# An antibody interface for a FaeA-like protein

The target was a FaeA-like family protein from Enterobacterales, possibly a single domain of it. Its site combined the N-terminal end and first helix with a second stretch, where a short loop joins two helices. The binder was an antibody Fv, with VH and VL each numbered sequentially rather than by an antibody scheme.

Target: MYSERKLRTLKKREILQALTELCKDLNSETPSGSTLPELEFWPKTRQIADRCDASIYVTRAILLQLEEEGKVIKSPQLYFNSLRWFIKKAHS

Starting design: VH: EVQLQQSGAELVKPGASVKLSCTASGFTSTNYHMHWVKQRPEQGLEWIGRIYLSSGETKYDPKFQGKATITADTSSNSAYLQLSSLTSEDTAVYYCSRPGEYVPGAYWGQGTLVTVSA VL: DIQMTQSPSSLSASLGGKVTITCKASQDVYNDVAWYQHKPGKGPRLLIHYASKLEPGIPSRFSGSGSGRDYSFSISNLEPEDIATYYCLQAWIGRTFGGGTKLEIK

Co-folded model of the target and the binder:
Amino acid sequence: MYSERKLRTLKKREILQALTELCKDLNSETPSGSTLPELEFWPKTRQIADRCDASIYVTRAILLQLEEEGKVIKSPQLYFNSLRWFIKKAHS
Amino acid sequence: EVQLQQSGAELVKPGASVKLSCTASGFTSTNYHMHWVKQRPEQGLEWIGRIYLSSGETKYDPKFQGKATITADTSSNSAYLQLSSLTSEDTAVYYCSRPGEYVPGAYWGQGTLVTVSA
Amino acid sequence: DIQMTQSPSSLSASLGGKVTITCKASQDVYNDVAWYQHKPGKGPRLLIHYASKLEPGIPSRFSGSGSGRDYSFSISNLEPEDIATYYCLQAWIGRTFGGGTKLEIK
Repeated sequence: MYSERKLRTLKKREILQALTELCKDLNSETPSGSTLPELEFWPKTRQIADRCDASIYVTRAILLQLEEEGKVIKSPQLYFNSLRWFIKKAHS
Repeated sequence: EVQLQQSGAELVKPGASVKLSCTASGFTSTNYHMHWVKQRPEQGLEWIGRIYLSSGETKYDPKFQGKATITADTSSNSAYLQLSSLTSEDTAVYYCSRPGEYVPGAYWGQGTLVTVSA
Repeated sequence: DIQMTQSPSSLSASLGGKVTITCKASQDVYNDVAWYQHKPGKGPRLLIHYASKLEPGIPSRFSGSGSGRDYSFSISNLEPEDIATYYCLQAWIGRTFGGGTKLEIK
């Protein structure tokens, strides 16, 4: 089976993939490369966590790490009591 | 007011198969995972696997690969556990379970007893 | 897979007393640990999630703590209704239950 570091990397990839999938529907409605959707349409931590079958606490910790790595965008403040997340384009 | 309703007890012979059901009510979405858990007499709880209802994507504990098959029917908000090639080791109560929103008030079915007897 | 080693396997305690149950994970589970109460004929009841967060409606005499690989669960001011089997669960990668602890009240 996978080592502890490898399992953590896989969890991180699952969360990034879940956010990517949630954002895909929003990108289909928004012209590519023009603007980001309004914050109310950005996925919540809870939506990402539910998609991954993960706790919201683990999911938020990993999303913060991904944001520091430049792979996701975090809303500047809470929107309806939840941080909002969006995939960063060209995250390679 | 979320409820998980499981099918009734089964008495089956070794070598047969059985299919158990779990139907959720009080949910408005199929965007969640349903889990199956086994409890043998005098043994603890064992996680079997899970299914994401809207996509049908599954994941299993390696011990149950080939033994268990989890499926779903989104139109009835139901998940199913099929157990194949039954032996006495499959005699157990089987639970379905769904995590809550923040994992608060996680939801469990009432359990289904499967008895494998020659 | 991640193993969860739960201790003790059984306990006997007096009404009004306190008991502590532990679970040790085979690797870090990042506080993604839940504690369940299970009584015969009923589904398990979630008491605590994310190591220490008490579920709504659960009395404050139930508590949990821990981090890394080491987790604890306590019941203070024991009542007759607390007779049950208790399980830890890790939910970091897959799900793994501890072996359970049967609690009796004398």

Every structure and binding change described here was computed, not measured. Each round mutated the running best and was compared with it. Binder residues carry a VH or VL label, and all others belong to the target.

## The VL face and the first helix

Round 1 tried VL W92S, in CDR-L3, and the variant was predicted to bind worse. The tryptophan had packed against R8, K11, V58 and I62, bridging two target helices. Serine kept only the backbone hydrogen bond to K11, and a new contact between VL Q27 and L7 apparently could not replace the ring's broad surface.

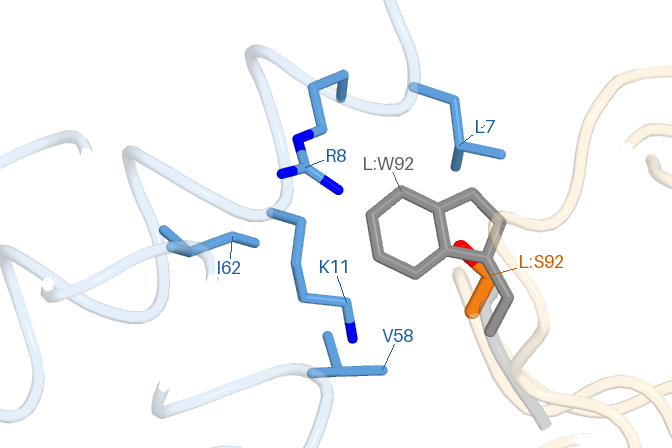
VL W92S beside target L7, R8, K11, V58 and I62, with the old side chain gray, the new one orange and target residues blue. The close-ups each come from a single predicted structure, whose polar contacts are dashed; the discussion ignores those that don't recur across predictions.

Round 2 tested VL D32E + VL R95G, and the computed verdict was a large loss. VL D32 in CDR-L1 had rested against V58, while VL R95 in CDR-L3 had formed a salt bridge with D53. With one lengthened and the other stripped of its side chain, the complex could not be placed reliably, and the blame could not be divided.

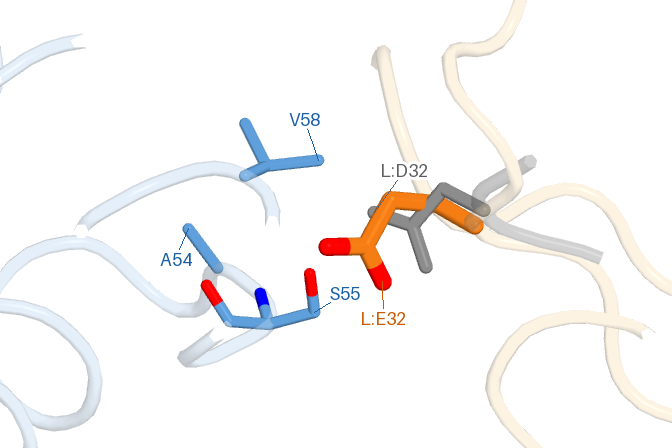
VL D32E, laid onto the earlier design's pose, near target A54, S55 and V58.

## The acidic patch and its neighbors

In round 3, VH P99R left the Fv a stronger predicted binder. This CDR-H3 proline had only grazed D53. Arginine formed a salt bridge with D50 and hydrogen bonds to the backbones of A49 and A54, while VH E101 gained a backbone hydrogen bond to R46. A long, positive hydrogen-bond donor seemed well matched to this cluster of acceptors, and the variant became the running best.

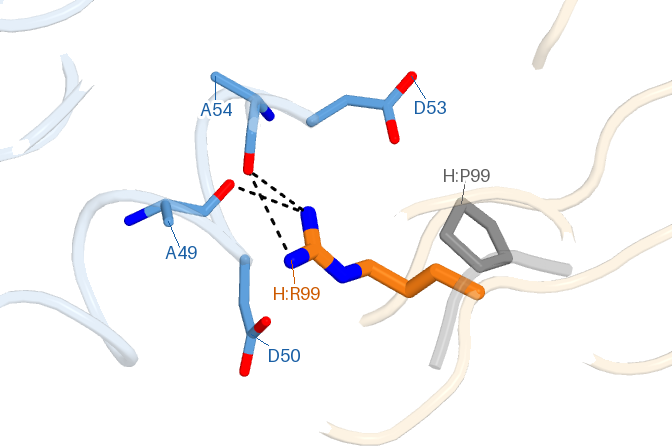
VH P99R with target A49, D50, D53 and A54.

In round 4, VH E57T + VL K53R was predicted to leave binding about unchanged. The CDR-H2 glutamate had scarcely reached R51, and threonine made no lasting contact. In CDR-L2, arginine lay against Y57 as lysine had. VH Y102 gained contacts with I56 and Y57, but the pair was not kept.

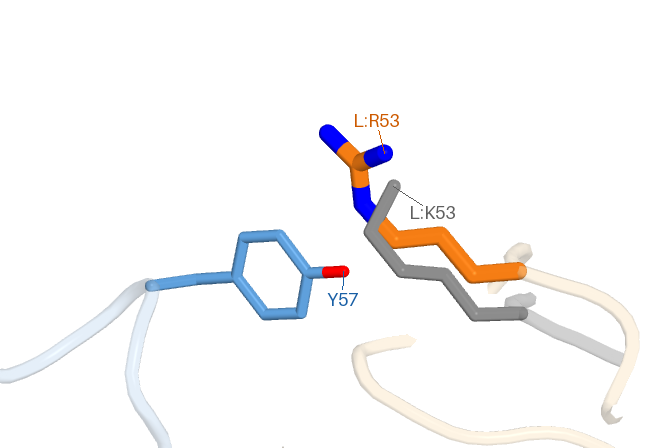
VL K53R beside target Y57.

The round 5 variant, VH Y52L + VH R99M, was predicted to bind worse. Leucine in CDR-H2 still packed against R51, but uncharged methionine lost the arginine's bonds to A49, D50 and A54. The salt bridge from VH K59 to E14 also went, although VH N31 gained contacts with Q47 and R51. Given round 3, losing the arginine was the likelier cause.

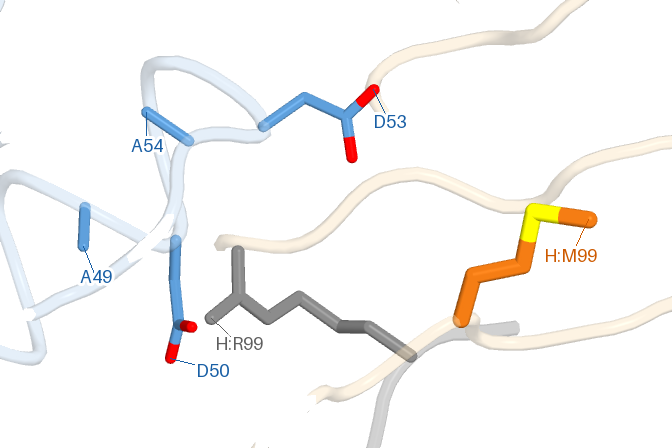
VH R99M with target A49, D50, D53 and A54.

## Around R46, Y57 and V58

Round 6 paired VH E101L + VL H49N, for a predicted loss. Leucine in CDR-H3 still packed against R46 but lacked the backbone hydrogen bond. At the VL framework position, both histidine and asparagine only brushed Y57. A greasy side chain may have suited the charged R46 poorly, but neither mutation was tested alone.

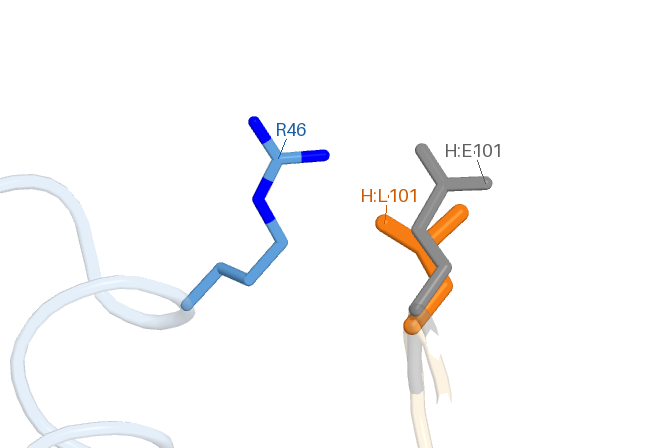
VH E101L beside target R46.

In round 7, VL D32H left the Fv a far weaker predicted binder. The aspartate had sat against V58, and with histidine there was again no trustworthy pose. This single mutation showed that the position was sensitive in its own right. Both replacements tried were larger than aspartate, suggesting limited room, though no contacts were available to confirm it.

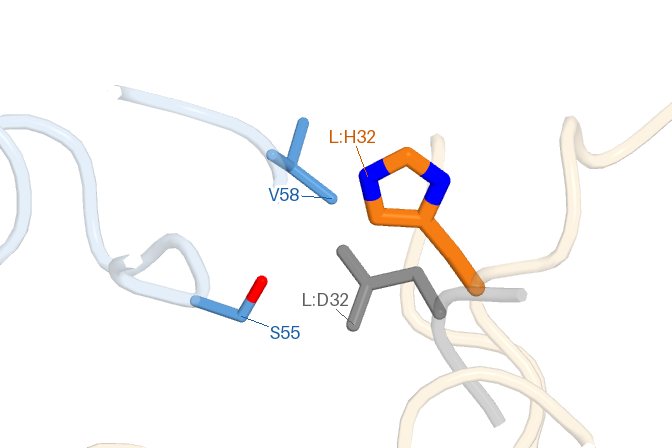
VL D32H near target S55 and V58.

In round 8, VH H35Y + VH E101Q was predicted to have little effect on binding. Tyrosine in CDR-H1 preserved the histidine's hydrogen bond to D53 and added packing. Glutamine loosened the contact with R46, while neighboring VH Y102 gained a backbone-to-backbone hydrogen bond with I56 and packing on I56 and Y57. These shifts may have offset each other, and the running best stayed.

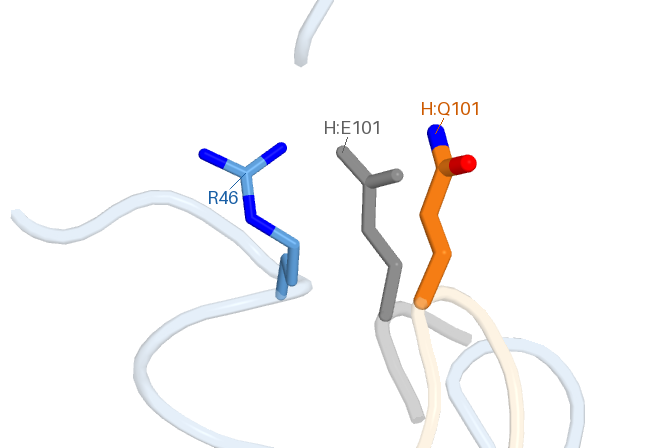
VH E101Q beside target R46.

## The N-terminal patch and the CDR-H2 edge

The round 9 variant, VH E101Q + VL I93Y, was predicted to bind better. Glutamine again traded contact at R46 for contacts between VH Y102 and I56. In CDR-L3, isoleucine had packed only on L7, whereas tyrosine covered Y2, L7 and L10. That wider hydrophobic contact was a plausible source of the gain, though this round could not isolate it. Both mutations entered the running best.

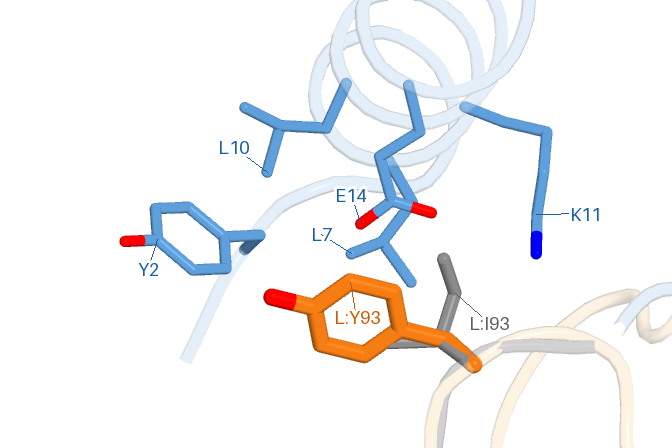
VL I93Y with target Y2, L7, L10, K11 and E14.

Round 10 tested VH E57D + VL Y93F, and the computed verdict was neutral. In the running best, VH E57 now formed a salt bridge with R51, which the shorter aspartate lost. Phenylalanine kept L7 and L10 but gave up Y2. Neither the bridge nor the tyrosine hydroxyl appeared essential, and neither mutation was kept.

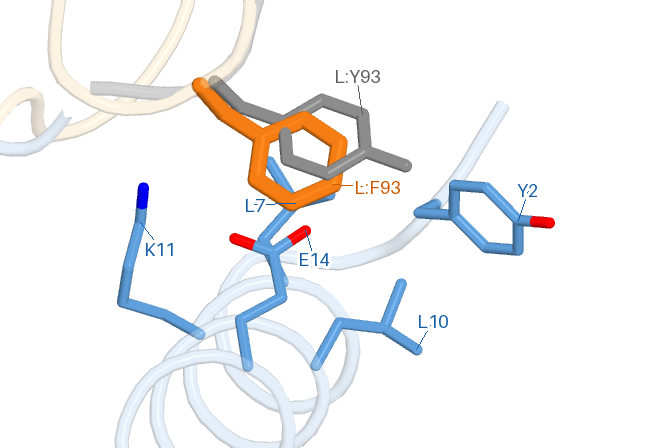
VL Y93F with target Y2, L7, L10, K11 and E14.

In round 11, VH E57W + VL Y50F made a weaker predicted binder. Tryptophan gave up the R51 salt bridge and only skimmed E21. Phenylalanine in CDR-L2 kept Y57 and added V58, and VL W92 gained packing on I62. However, VH Y102 and VL R95 lost hydrogen bonds to the backbones of I56 and D53. Since round 10 had tolerated losing the bridge, the added bulk or the missing hydroxyl seemed a likelier cause.

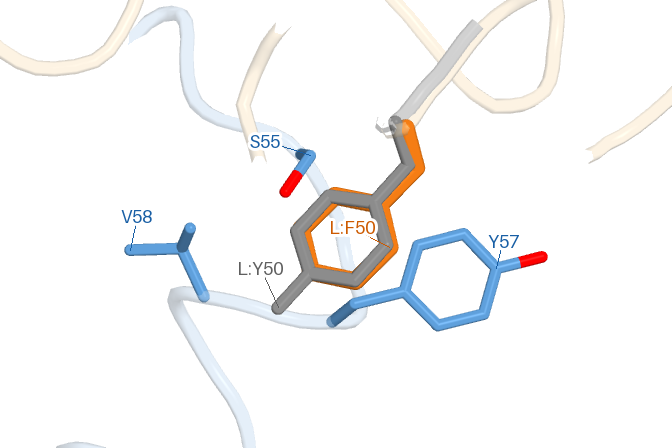
VL Y50F with target S55, Y57 and V58.

## CDR-H3 and CDR-L3

In round 12, VH G100S was predicted to leave binding much as it was. Glycine had lightly touched R46, and serine made no persistent contact. VH Y102 lost its hold on I56 and VL R95 its hydrogen bond to the D53 backbone, so those contacts seemed dispensable here. Glycine was retained.

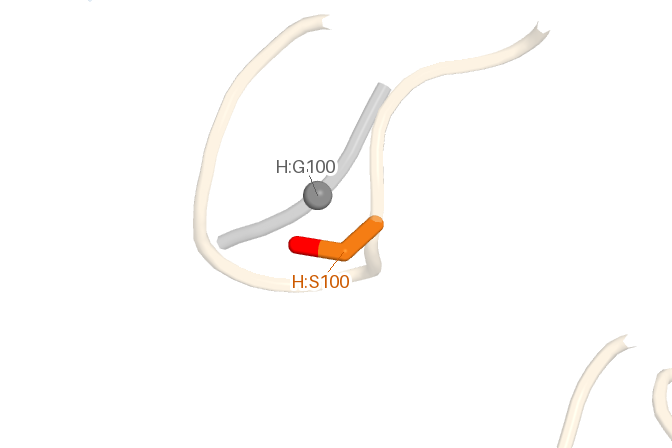
VH G100S, with no target residue close enough to be drawn.

The round 13 variant, VH Q101E + VL Y93F, was predicted to bind about as well and was not kept. Glutamate restored the packing and backbone hydrogen bond at R46, and phenylalanine again covered L7 and L10 without Y2. This variant differed from the round 3 design only at VL 93, yet matched the round 9 design. That pointed to the aromatic ring as the main source of the earlier gain.

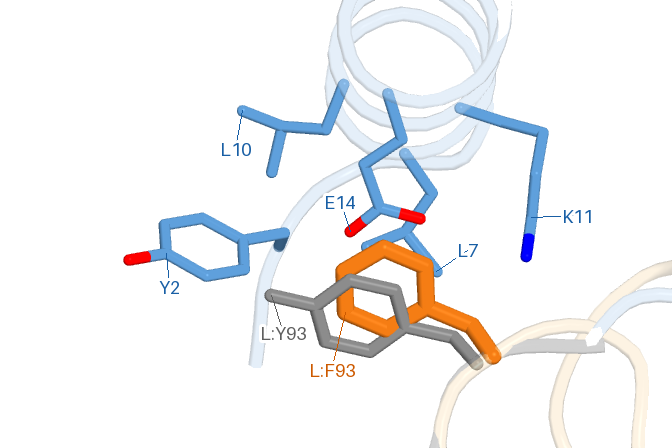
VL Y93F with target Y2, L7, L10, K11 and E14.

## Rings near R51 and R8

Round 14 tried VH Y52F + VL Y30F, with a neutral computed verdict. Phenylalanine at VH 52 packed on R51 as tyrosine had, and the CDR-L1 ring at VL 30 remained peripheral, just reaching R8. VH E57 lost its salt bridge, and VL D28 came near the like-charged E4. Neither hydroxyl seemed necessary, and the running best was unchanged.

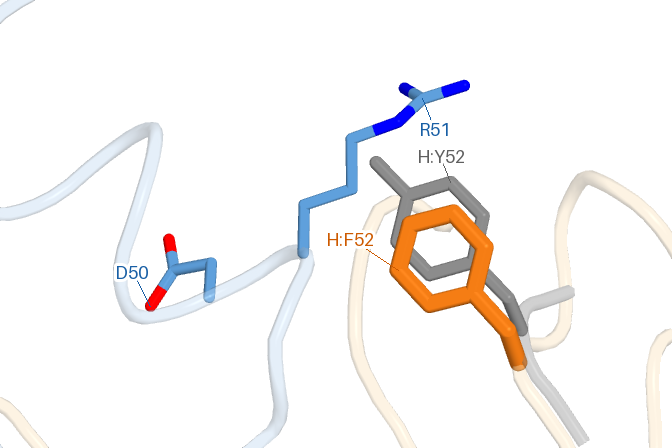
VH Y52F with target D50 and R51.

In round 15, VH N31S + VH H33Y, both in CDR-H1, gave a stronger predicted binder. Asparagine had scarcely met D50, and serine made no stable contact. Tyrosine kept the histidine's packing on R51 and D53, and exchanged a hydrogen bond to the D50 backbone for bonds to the backbone and side chain of R51. VL R95 lost its bonds to D53. The contacts favored tyrosine as the explanation, though it was not tested alone. Both mutations joined the running best.

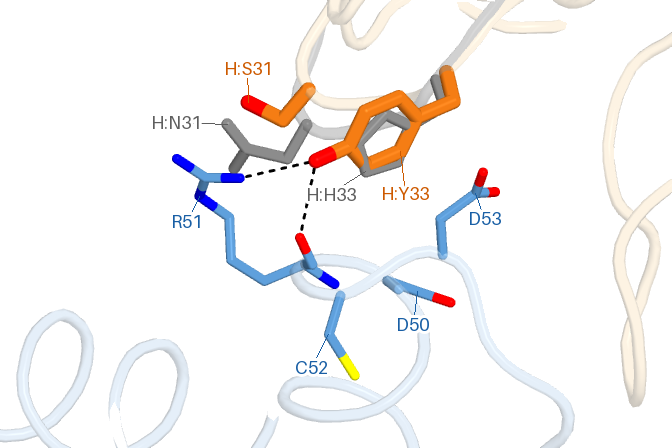
VH H33Y and VH N31S with target D50, R51, C52 and D53.

In round 16, VH Y33F + VL W92F was predicted to weaken binding. At VH 33, phenylalanine lost the hydrogen bonds to R51 but packed on R51, C52 and D53. At VL 92, the smaller ring kept the tryptophan's contacts and added L7. Elsewhere, VH R99 gained a salt bridge with D53, while VH Y102 lost its I56 hydrogen bond and Y57 packing. These mixed changes did not identify the cause.

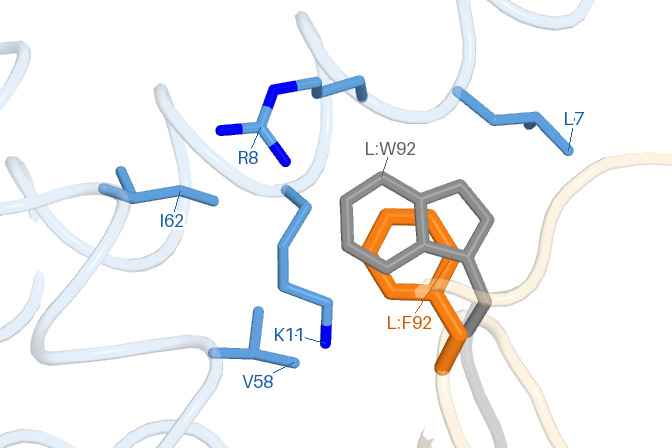
VL W92F with target L7, R8, K11, V58 and I62.

The round 17 variant, VH Y33F + VH L53P, was predicted to bind about equally well and was not kept. Phenylalanine again packed on R51, C52 and D53 without hydrogen bonds, and neither residue at VH 53, in CDR-H2, made steady contact. Unless proline compensated, the ring at VH 33 mattered more than its hydroxyl, and the previous loss probably came from VL W92F.

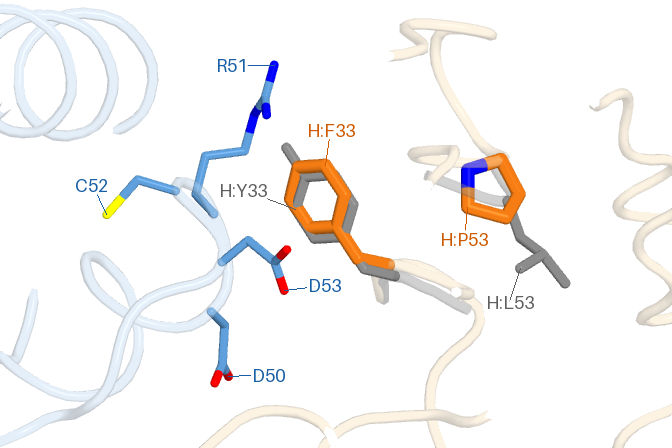
VH Y33F and VH L53P with target D50, R51, C52 and D53.

## The whole interface

The best design overall came from round 15 and carried VH N31S + VH H33Y + VH P99R + VH E101Q + VL I93Y. It was predicted to bind far better than the start, with a confidently modelled interface.

Final design: VH: EVQLQQSGAELVKPGASVKLSCTASGFTSTSYYMHWVKQRPEQGLEWIGRIYLSSGETKYDPKFQGKATITADTSSNSAYLQLSSLTSEDTAVYYCSRRGQYVPGAYWGQGTLVTVSA VL: DIQMTQSPSSLSASLGGKVTITCKASQDVYNDVAWYQHKPGKGPRLLIHYASKLEPGIPSRFSGSGSGRDYSFSISNLEPEDIATYYCLQAWYGRTFGGGTKLEIK

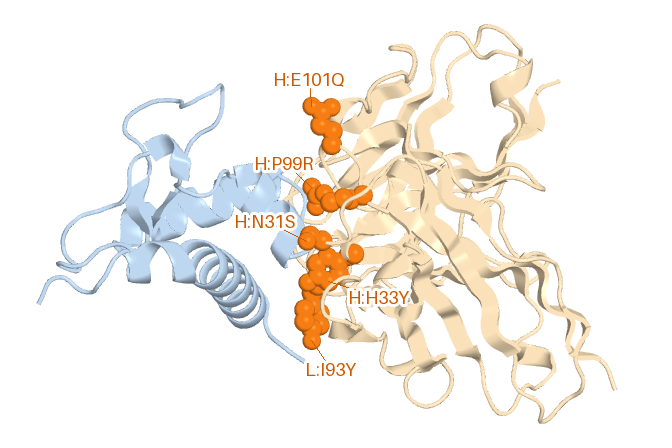
The final complex, with the target pale blue, the binder pale orange and side chains that differ from the start as orange spheres.

## What the target wants

The predictions favored arginine at VH 99, pairing with D50 and the nearby backbone, and a six-membered aromatic ring at VH 33 against R51 and D53. VH H35 and VH R50 supplied further polar partners for D53. On the VL side, they favored tryptophan at 92 across R8, K11 and V58, tyrosine or phenylalanine at 93 over the patch around L7, and aspartate at 32 beside V58. Glutamate and glutamine both served at VH 101, and the salt bridge from VH 57 appeared optional.

The clearest things to avoid were enlarging VL D32, shrinking VL W92 and giving up VH R99. The pairs VH E101L + VL H49N and VH E57W + VL Y50F were also predicted to weaken binding, although the mutation responsible in each remained unresolved.